The target was corrinoid adenosyltransferase from Cloacibacillus.

Target sequence: MAKLVITTKGGDKGTTSLANGERVAKDDRRVELYGTVDECQAALGMARAFCDDEKTALDIYFIEDYLFGAMAYFAKCDYDEPDPAILENMSDRVKDALPDDTMAFVRPGDTKCGAALHLARTIARRAERAATPLFRDGEISEKSYRFLNRLSDVIYLLSLKVDADSKK

Starting minibinder sequence: MDSDVEYAIDLFADYLGRKAAEELRELYKSDPEELIEFFEDLVDDLEEGNYRSRRFAKHFREYLSIIEDALKKRRR

Predicted starting complex, target first:
């Protein structure tokens, strides 16, 4: 029985252009998504390395570890779908701990940890943009898409907390 | 209440839901050993689960140790 499609560079160049083109584009979009989440996780790791507060470091580490499972899920491994509720709960807690006079428009760079968190936030927003075509095509759920939106929110709140704590 | 204990309870509440935080704080005040038993049972159940559950268990064991250390200091 002969194969109709060959899709690897390790073999002959017998890929079909229509099936290969659509499959390659979807594969590239998933790789772009979880690759961007991986980059966000790395930026969070840098932030944690600079973090002087043990409690904030626990928060960052939890997010890093949770993102490992999220990346595995987006890569189609047999992992549970990431749940935005845990990030929403964390965001509510961190927001409640902020001083009442915390400014919403703070320039990044007051602290090394805060700067790295702000960078991680922008990478999380890029991951959300990478997810948009997958969500639009029904390849990822609304729940997963919401998770990526909440990821940038919680990272932003942590950056505000870190910078506020440094001014004490 | 020890601020480290309050923080650890808040970390459990991120998982359990924000409403649980006050109930868990009240349980710590009235019967801290029962709270520890509740969290130990939760961690044991999670350790029997899938990969994500076991990662939660790892984090929660660290949070539980914060509470246990504070309780040991109280009993001195």
């Amino acid at each position: 029985m002969a194969k109709l499609v060959i899709t690897t560079k390790g073999g002959d160049k017998g890929t079909t252009s229509l099936a290969n083109g659509e499959r390659v584009a979807k594969d590239d979009r998933r790789v772009e998504l979880y690759g961007t989440v991986d980059e966000c996780q790395a930026a969070l790791g840098m932030a944690r390395a600079f973090c002087d507060d043990e409690k904030t470091a626990l928060d960052i580490y939890f997010i890093e570890d949770y993102l490992f499972g999220a990346m595995a899920y987006f890569a189609k491994c047999d992992y549970d779908e990431p749940d935005p509720a845990i990030l929403e709960n964390m965001s509510d807690r961190v927001k409640d701990a902020l001083p009442d006079d915390t400014m919403a428009f703070v320039r990044p760079g007051d602290t090394k940890c805060g700067a790295a968190l702000h960078l991680a936030r922008t990478i999380a927003r890029r991951a959300e943009r990478a997810a948009t075509p997958l969500f639009r095509d029904g390849e990822i759920s609304e729940k997963s898409y919401r998770f990526l939106n909440r990821l940038s929110d919680v990272i932003y709140l942590l950056s505000l907390k870190v910078d506020a704590d440094s001014k004490k | 209440m020890d601020s480290d204990v309050e923080y650890a309870i808040d970390l459990f509440a991120d998982y359990l839901g924000r409403k649980a935080a006050e109930e868990l704080r009240e349980l710590y005040k009235s019967d801290p050993e029962e709270l520890i038993e509740f969290f130990e049972d939760l961690v044991d159940d999670l350790e029997e689960g899938n990969y994500r559950s076991r990662r939660f268990a790892k984090h929660f064991r660290e949070y539980l140790s914060i509470i246990e250390d504070a309780l040991k200091k109280r009993r001195r």

All structures and binding outcomes described here were computational predictions rather than measurements.

## Step 1: H59F

The swap H59F, in binder helix 4, was predicted to stabilize the complex and entered the parent sequence. Histidine had rested against target Y61, F62 and D65 and hydrogen-bonded to D65. Phenylalanine gave up that bond but kept the same neighbors and also reached target L58. This largely nonpolar patch probably suited a hydrophobic ring better than a polar one.

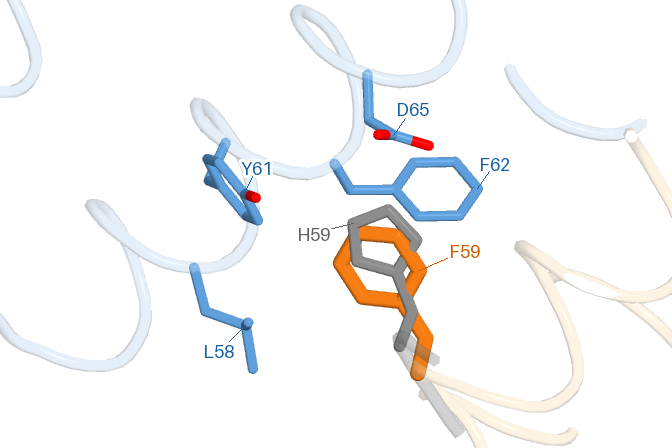
H59F beside target L58, Y61, F62 and D65, with the old side chain in gray, the new one in orange and target residues in blue. Dashes in these pictures mark polar contacts in a single prediction; the text follows the consensus of the predictions, so the two can differ.

## Step 2: R52M

R52M, also in helix 4, was predicted to destabilize the complex strongly and was discarded. Methionine still lay against target Y66 and D80, but lacked the arginine's hydrogen bonds to Y66 and the D80 backbone. Those bonds appeared to matter, at least in this parent sequence.

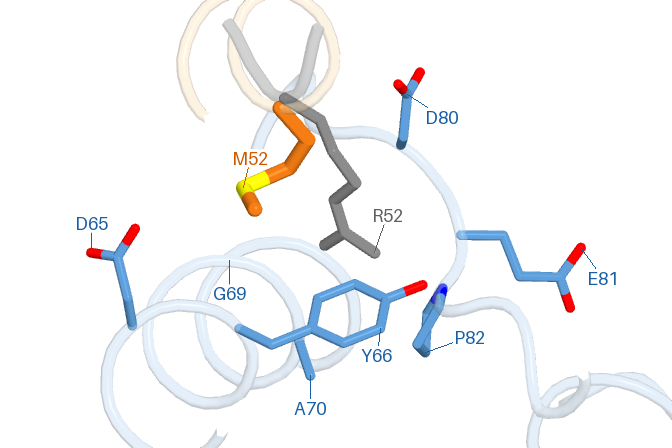
R52M near target Y66, G69, D80 and E81.

## Step 3: D14Y, F56I, Y63D

Together, D14Y, F56I and Y63D were predicted to destabilize the complex severely, so the parent sequence stood. Binder D14, in helix 1, had formed a salt bridge with target R93. In helix 4, F56 had nestled against target F62, Y66 and I86, while Y63 had grazed target L58 and F62. The variant could not be placed reliably on the target; lost charge pairing and lost aromatic packing were both plausible causes.

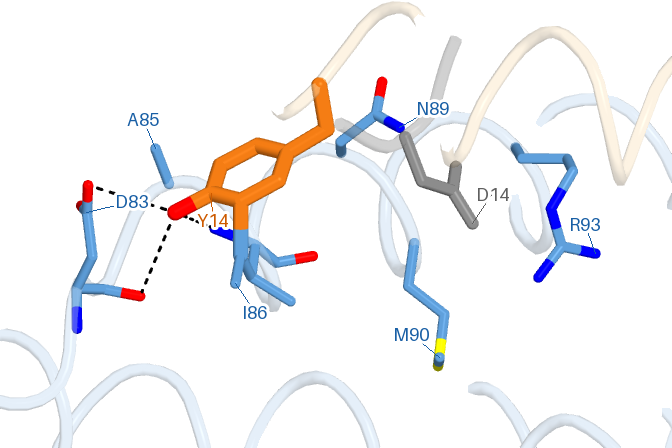
D14Y near target I86, N89, M90 and R93.

## Step 4: Y7L, R55M

For Y7L with R55M, the prediction was a large destabilization, and neither swap was kept. Binder Y7, in helix 1, had leaned on target K55 and hydrogen-bonded to its backbone, and binder R55, in helix 4, had formed a salt bridge with target D65. No dependable bound structure emerged, perhaps because neither nonpolar side chain could supply these polar interactions.

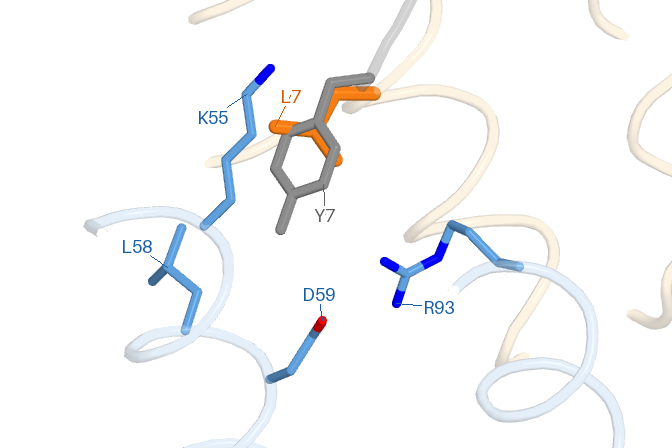
Y7L near target K55, L58 and D59.

## Step 5: D10E, N50S, Y51P

The combination of D10E, N50S and Y51P was predicted to stabilize the complex, and all three were carried forward. In helix 1, E10 lay against target R93 as aspartate had, and the binder's loop residue S50 preserved a hydrogen bond to target D80. Binder P51 kept the tyrosine's contact with target Y79 but not with F68.

Nearby, binder R52 gained contact with target Y79 and backbone-mediated hydrogen bonds with Y66 and D80, whereas binder D14 and F59 lost packing against target N89 and L58, respectively. Proline is often favorable at the start of a helix and may have settled this end of helix 4, although its effect was not isolated.

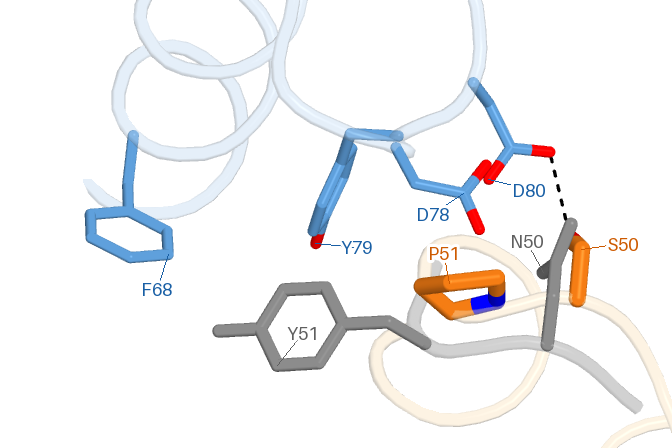
Y51P and N50S near target F68, D78, Y79 and D80.

## Step 6: S3Q, R52L, F56M

S3Q, R52L and F56M were jointly predicted to destabilize the complex greatly and were dropped. Binder S3 had only brushed target K55, but binder R52 had hydrogen-bonded to the backbones of target Y66 and D80, and binder F56 had sat against target F62 and Y66. With no trustworthy placement of the variant, the two helix 4 swaps could only be regarded as the likelier causes.

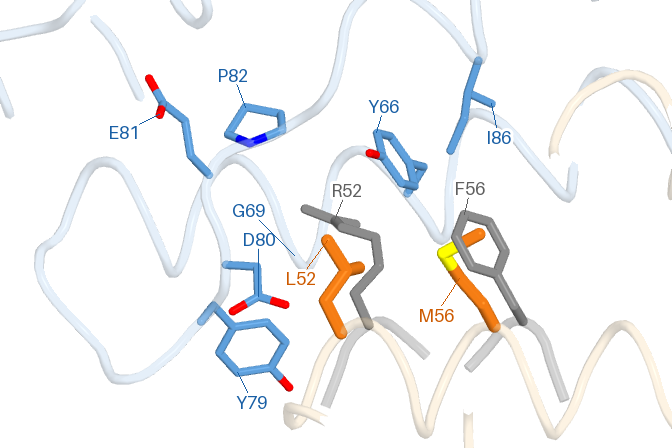
R52L and F56M near target Y66, Y79, D80 and I86.

## Step 7: D14M, R52M

Pairing D14M with R52M was predicted to destabilize the complex sharply, leaving the parent sequence unchanged. The swaps removed both the carboxylate that paired with target R93 and the guanidinium group that could bond to the target backbone at Y66 and D80. The new contacts were uncertain, and this step alone could not separate the two losses.

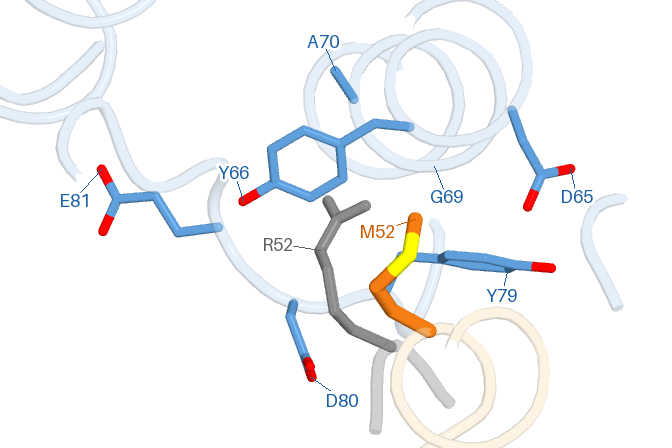
R52M with target Y66, G69, Y79 and D80.

## Step 8: D14M

On its own, D14M was predicted to destabilize the complex strongly and was rejected. Binder D14 had made a backbone hydrogen bond with target N89, touched M90 and formed the salt bridge with R93; the methionine variant had no well-defined binding position. Because methionine offers a backbone and packing surface but no charge, the missing salt bridge was the simplest explanation, though added length may also have hurt.

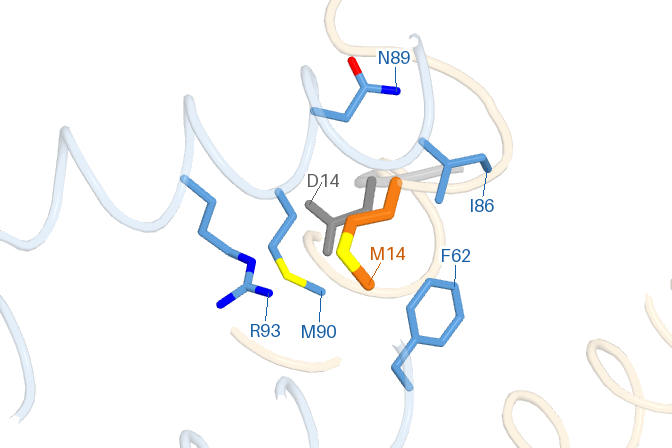
D14M near target I86, N89, M90 and R93.

## Step 9: D14M, Y15F, R52M

D14M, Y15F and R52M gave a large predicted destabilization, and none was retained. Binder Y15, in helix 1, had made only glancing contact with target I86, and removing its hydroxyl did not restore a credible bound structure. D14M, already damaging alone, was probably enough to account for the result.

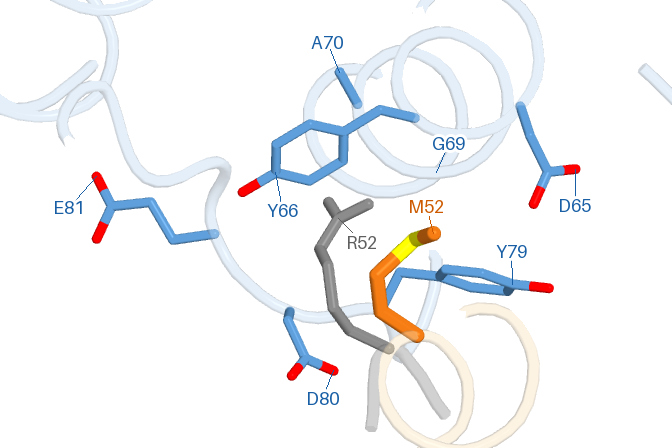
R52M among target D65, Y66, Y79 and D80.

## Step 10: R52M, S53N

With R52M and S53N, the predicted stability of the complex was about the same, and the parent sequence was kept. Binder M52 lost the arginine's hydrogen bonds to the target backbone and its contact with G69, yet still lay along target Y66, Y79 and D80 and bonded to D80 through its own backbone. Binder N53 skimmed target D80, whereas serine had made no steady contact.

Binder R55 also gained packing against target F68 and Y79, as did binder Y7 against target L58. These gains, or the neighboring swaps from step 5, may explain why methionine was tolerated here but not in step 2.

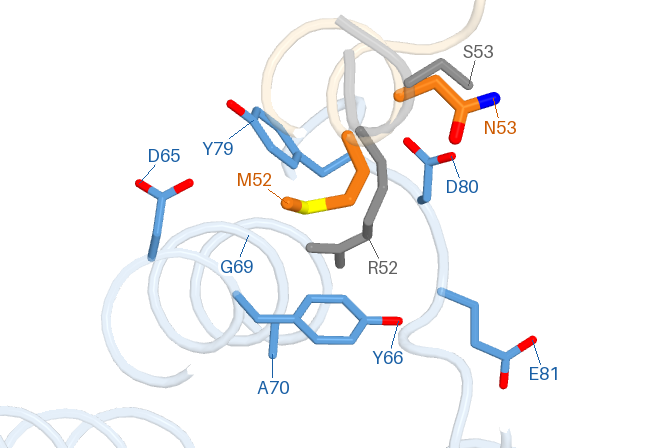
R52M and S53N near target Y66, Y79, D80 and E81.

## Step 11: L11V, D14M, R52M

Combining L11V, D14M and R52M was predicted to destabilize the complex severely, and the set was discarded. Binder L11, in helix 1, had lightly touched target L58, D59 and R93. The variant's position was unresolved, but a smaller side chain there apparently did not offset the loss of binder D14.

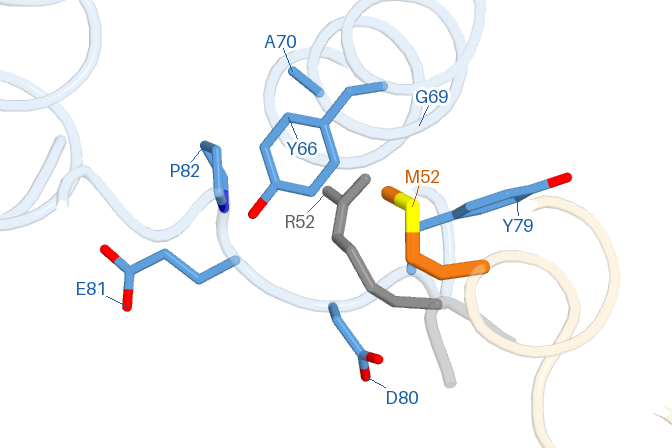
R52M beside target Y66, Y79, D80 and P82.

## Step 12: F39L, R52M, I66M

F39L, R52M and I66M were together predicted to stabilize the complex, giving a new parent sequence. Binder M52 made the same contacts as in step 10, and binder R55 again reached target F68 and Y79. In helix 4, M66 newly grazed target L58, and binder F59 regained its contact with that residue. Binder position 39, in helix 3, had no consistent target contact before or after.

Better nonpolar packing around target L58, or within the binder, may have helped, but no single swap could be credited.

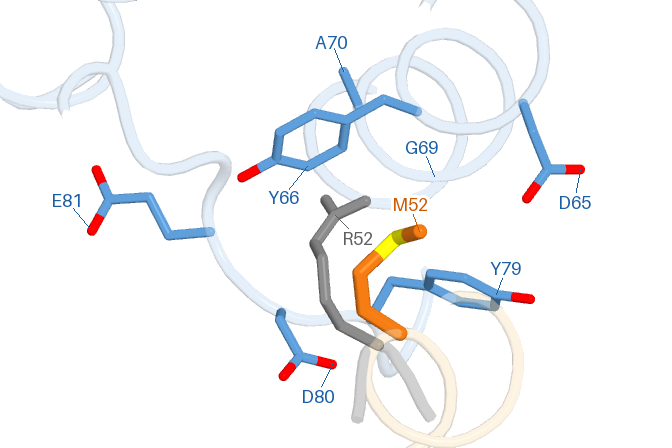
R52M alongside target Y66, G69, Y79 and D80.

## Step 13: L11T, S53N

For L11T with S53N, the complex was predicted to be stabilized, and both swaps joined the parent sequence. Binder T11 kept faint contacts with target D59 and R93 but withdrew from L58, while binder N53, like the serine before it, only brushed target D80. Binder Y7 gained packing against target L58 and D59 as binder F59 lost its contact with L58. A small polar threonine may have suited its charged neighbors and left room for the tyrosine, although it was never tested alone.

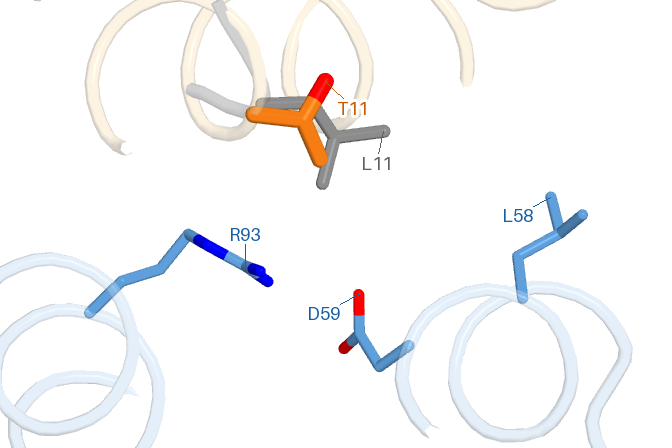
L11T near target L58, D59 and R93.

## Step 14: D14L, M52H

D14L and M52H were predicted to destabilize the complex greatly and were not adopted. Leucine could not replace the salt bridge to target R93, and histidine put a rigid ring where methionine had lain along target Y66, Y79 and D80. No reliable contacts could be assigned, but the result matched every other removal of binder D14.

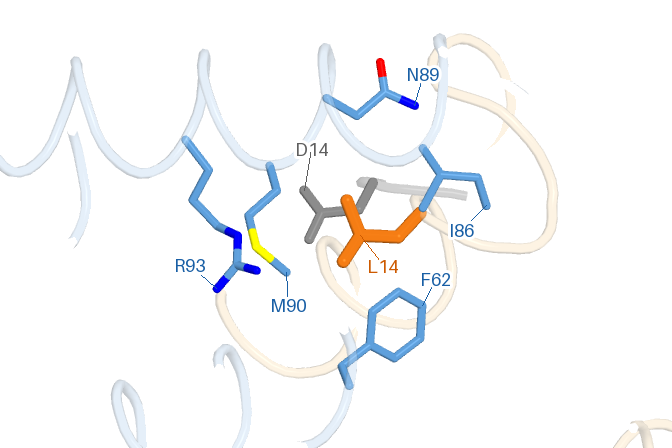
D14L near target I86, N89, M90 and R93.

## Step 15: Y7S, E10D, F59V

Introducing Y7S, E10D and F59V led to a large predicted destabilization, so the parent sequence remained. Binder Y7 had covered target K55, L58 and D59, with hydrogen bonds to the K55 backbone and D59, and binder F59 had covered target Y61, F62 and D65. E10D restored the starting residue opposite target R93. The variant's binding mode was uncertain, but shrinking two aromatic side chains probably removed too much contact surface.

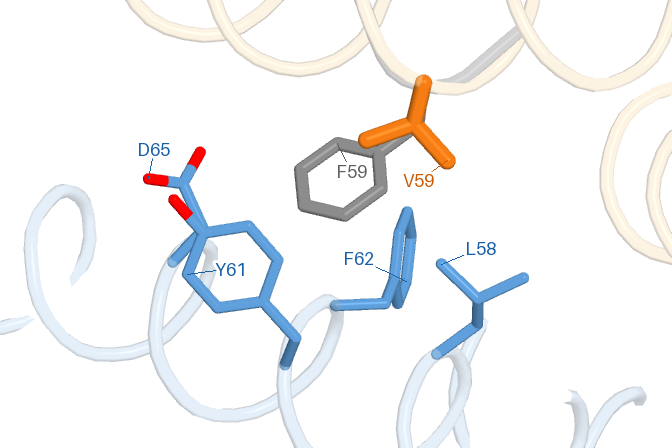
F59V, with the variant laid onto the earlier design's pose, near target L58, Y61, F62 and D65.

## Step 16: Y7F, M52Q, F59Y

The swaps Y7F, M52Q and F59Y were predicted to destabilize the complex and were set aside. Binder F7 kept the tyrosine's packing but lost its hydrogen bonds, and binder Q52 reproduced the methionine's contacts. Binder Y59 gained a hydrogen bond to the backbone of target L58 but left D65, while binder R55 lost contact with target Y79. The missing hydroxyl at binder position 7 was one plausible cause among these changes.

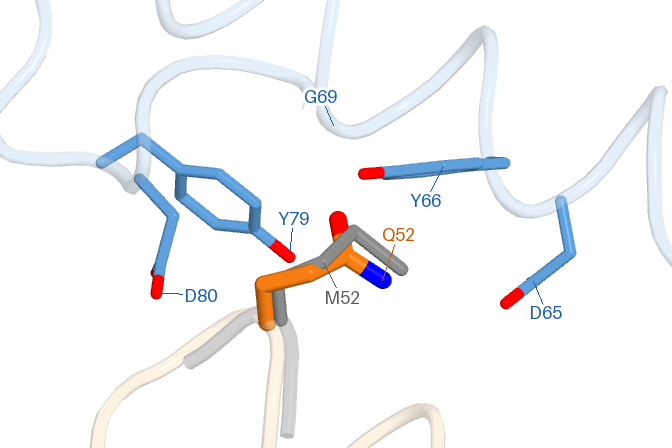
M52Q near target Y66, G69, Y79 and D80.

## Step 17: R18K, R55N, F56K

R18K, R55N and F56K were predicted to destabilize the complex strongly and were not carried forward. Binder R18, in helix 2, had hydrogen-bonded to the backbone of target N89 and touched D92, despite the like charge of target R93 nearby. The variant could not be positioned with confidence. Lysine conserved the charge at binder position 18, but R55N removed the partner of target D65, and F56K put a charge opposite the nonpolar surface of target F62, Y66 and I86; either could have been costly.

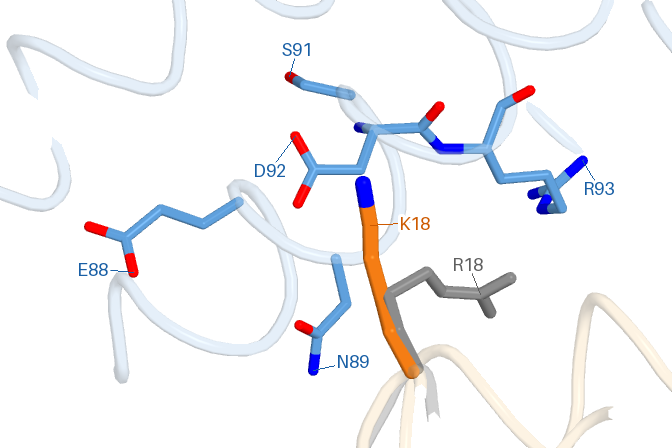
R18K, with the variant laid onto the earlier design's pose, near target N89, D92 and R93.

## Resulting design and target preferences

The best design was the parent sequence from step 13, carrying D10E, L11T, F39L, N50S, Y51P, R52M, S53N, H59F and I66M. Its interface was modelled with confidence, and its complex was predicted to be far more stable than the starting one.

Final sequence: MDSDVEYAIETFADYLGRKAAEELRELYKSDPEELIEFLEDLVDDLEEGSPMNRRFAKFFREYLSMIEDALKKRRR

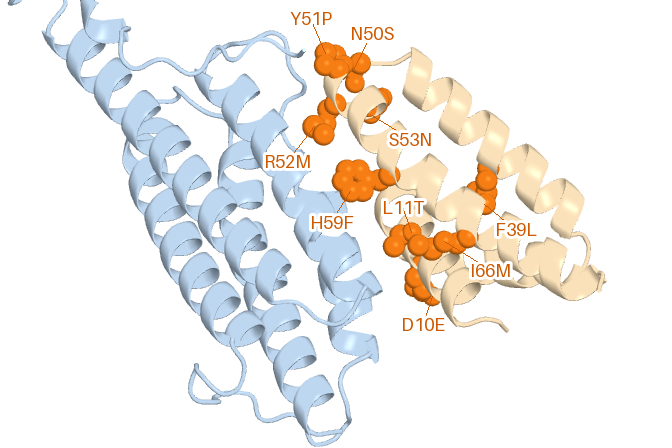
The whole final complex, with the target in pale blue, the binder in pale orange and side chains that differ from the start as orange spheres.

The predictions favored an interface carried by binder helices 1 and 4, with aromatic packing flanked by charge pairs. On helix 1, the clearest preference was for aspartate at position 14, facing target R93. Tyrosine at binder position 7 supplied both packing and hydrogen bonds around target K55 and D59. On helix 4, phenylalanine was preferred to histidine at position 59, against target Y61 and F62. Binder F56, on target F62, Y66 and I86, and binder R55, paired with target D65, also seemed worth keeping, although these two and Y7 were only changed alongside other residues.

Against the target's Y79 and D80 loop, the favored design used binder S50, P51 and M52, with methionine acceptable only in some sequence contexts. The predictions argued against uncharged, bulkier residues at binder position 14 and, less directly, against shrinking the interface aromatics, placing a charge at position 56 or removing the one at position 55.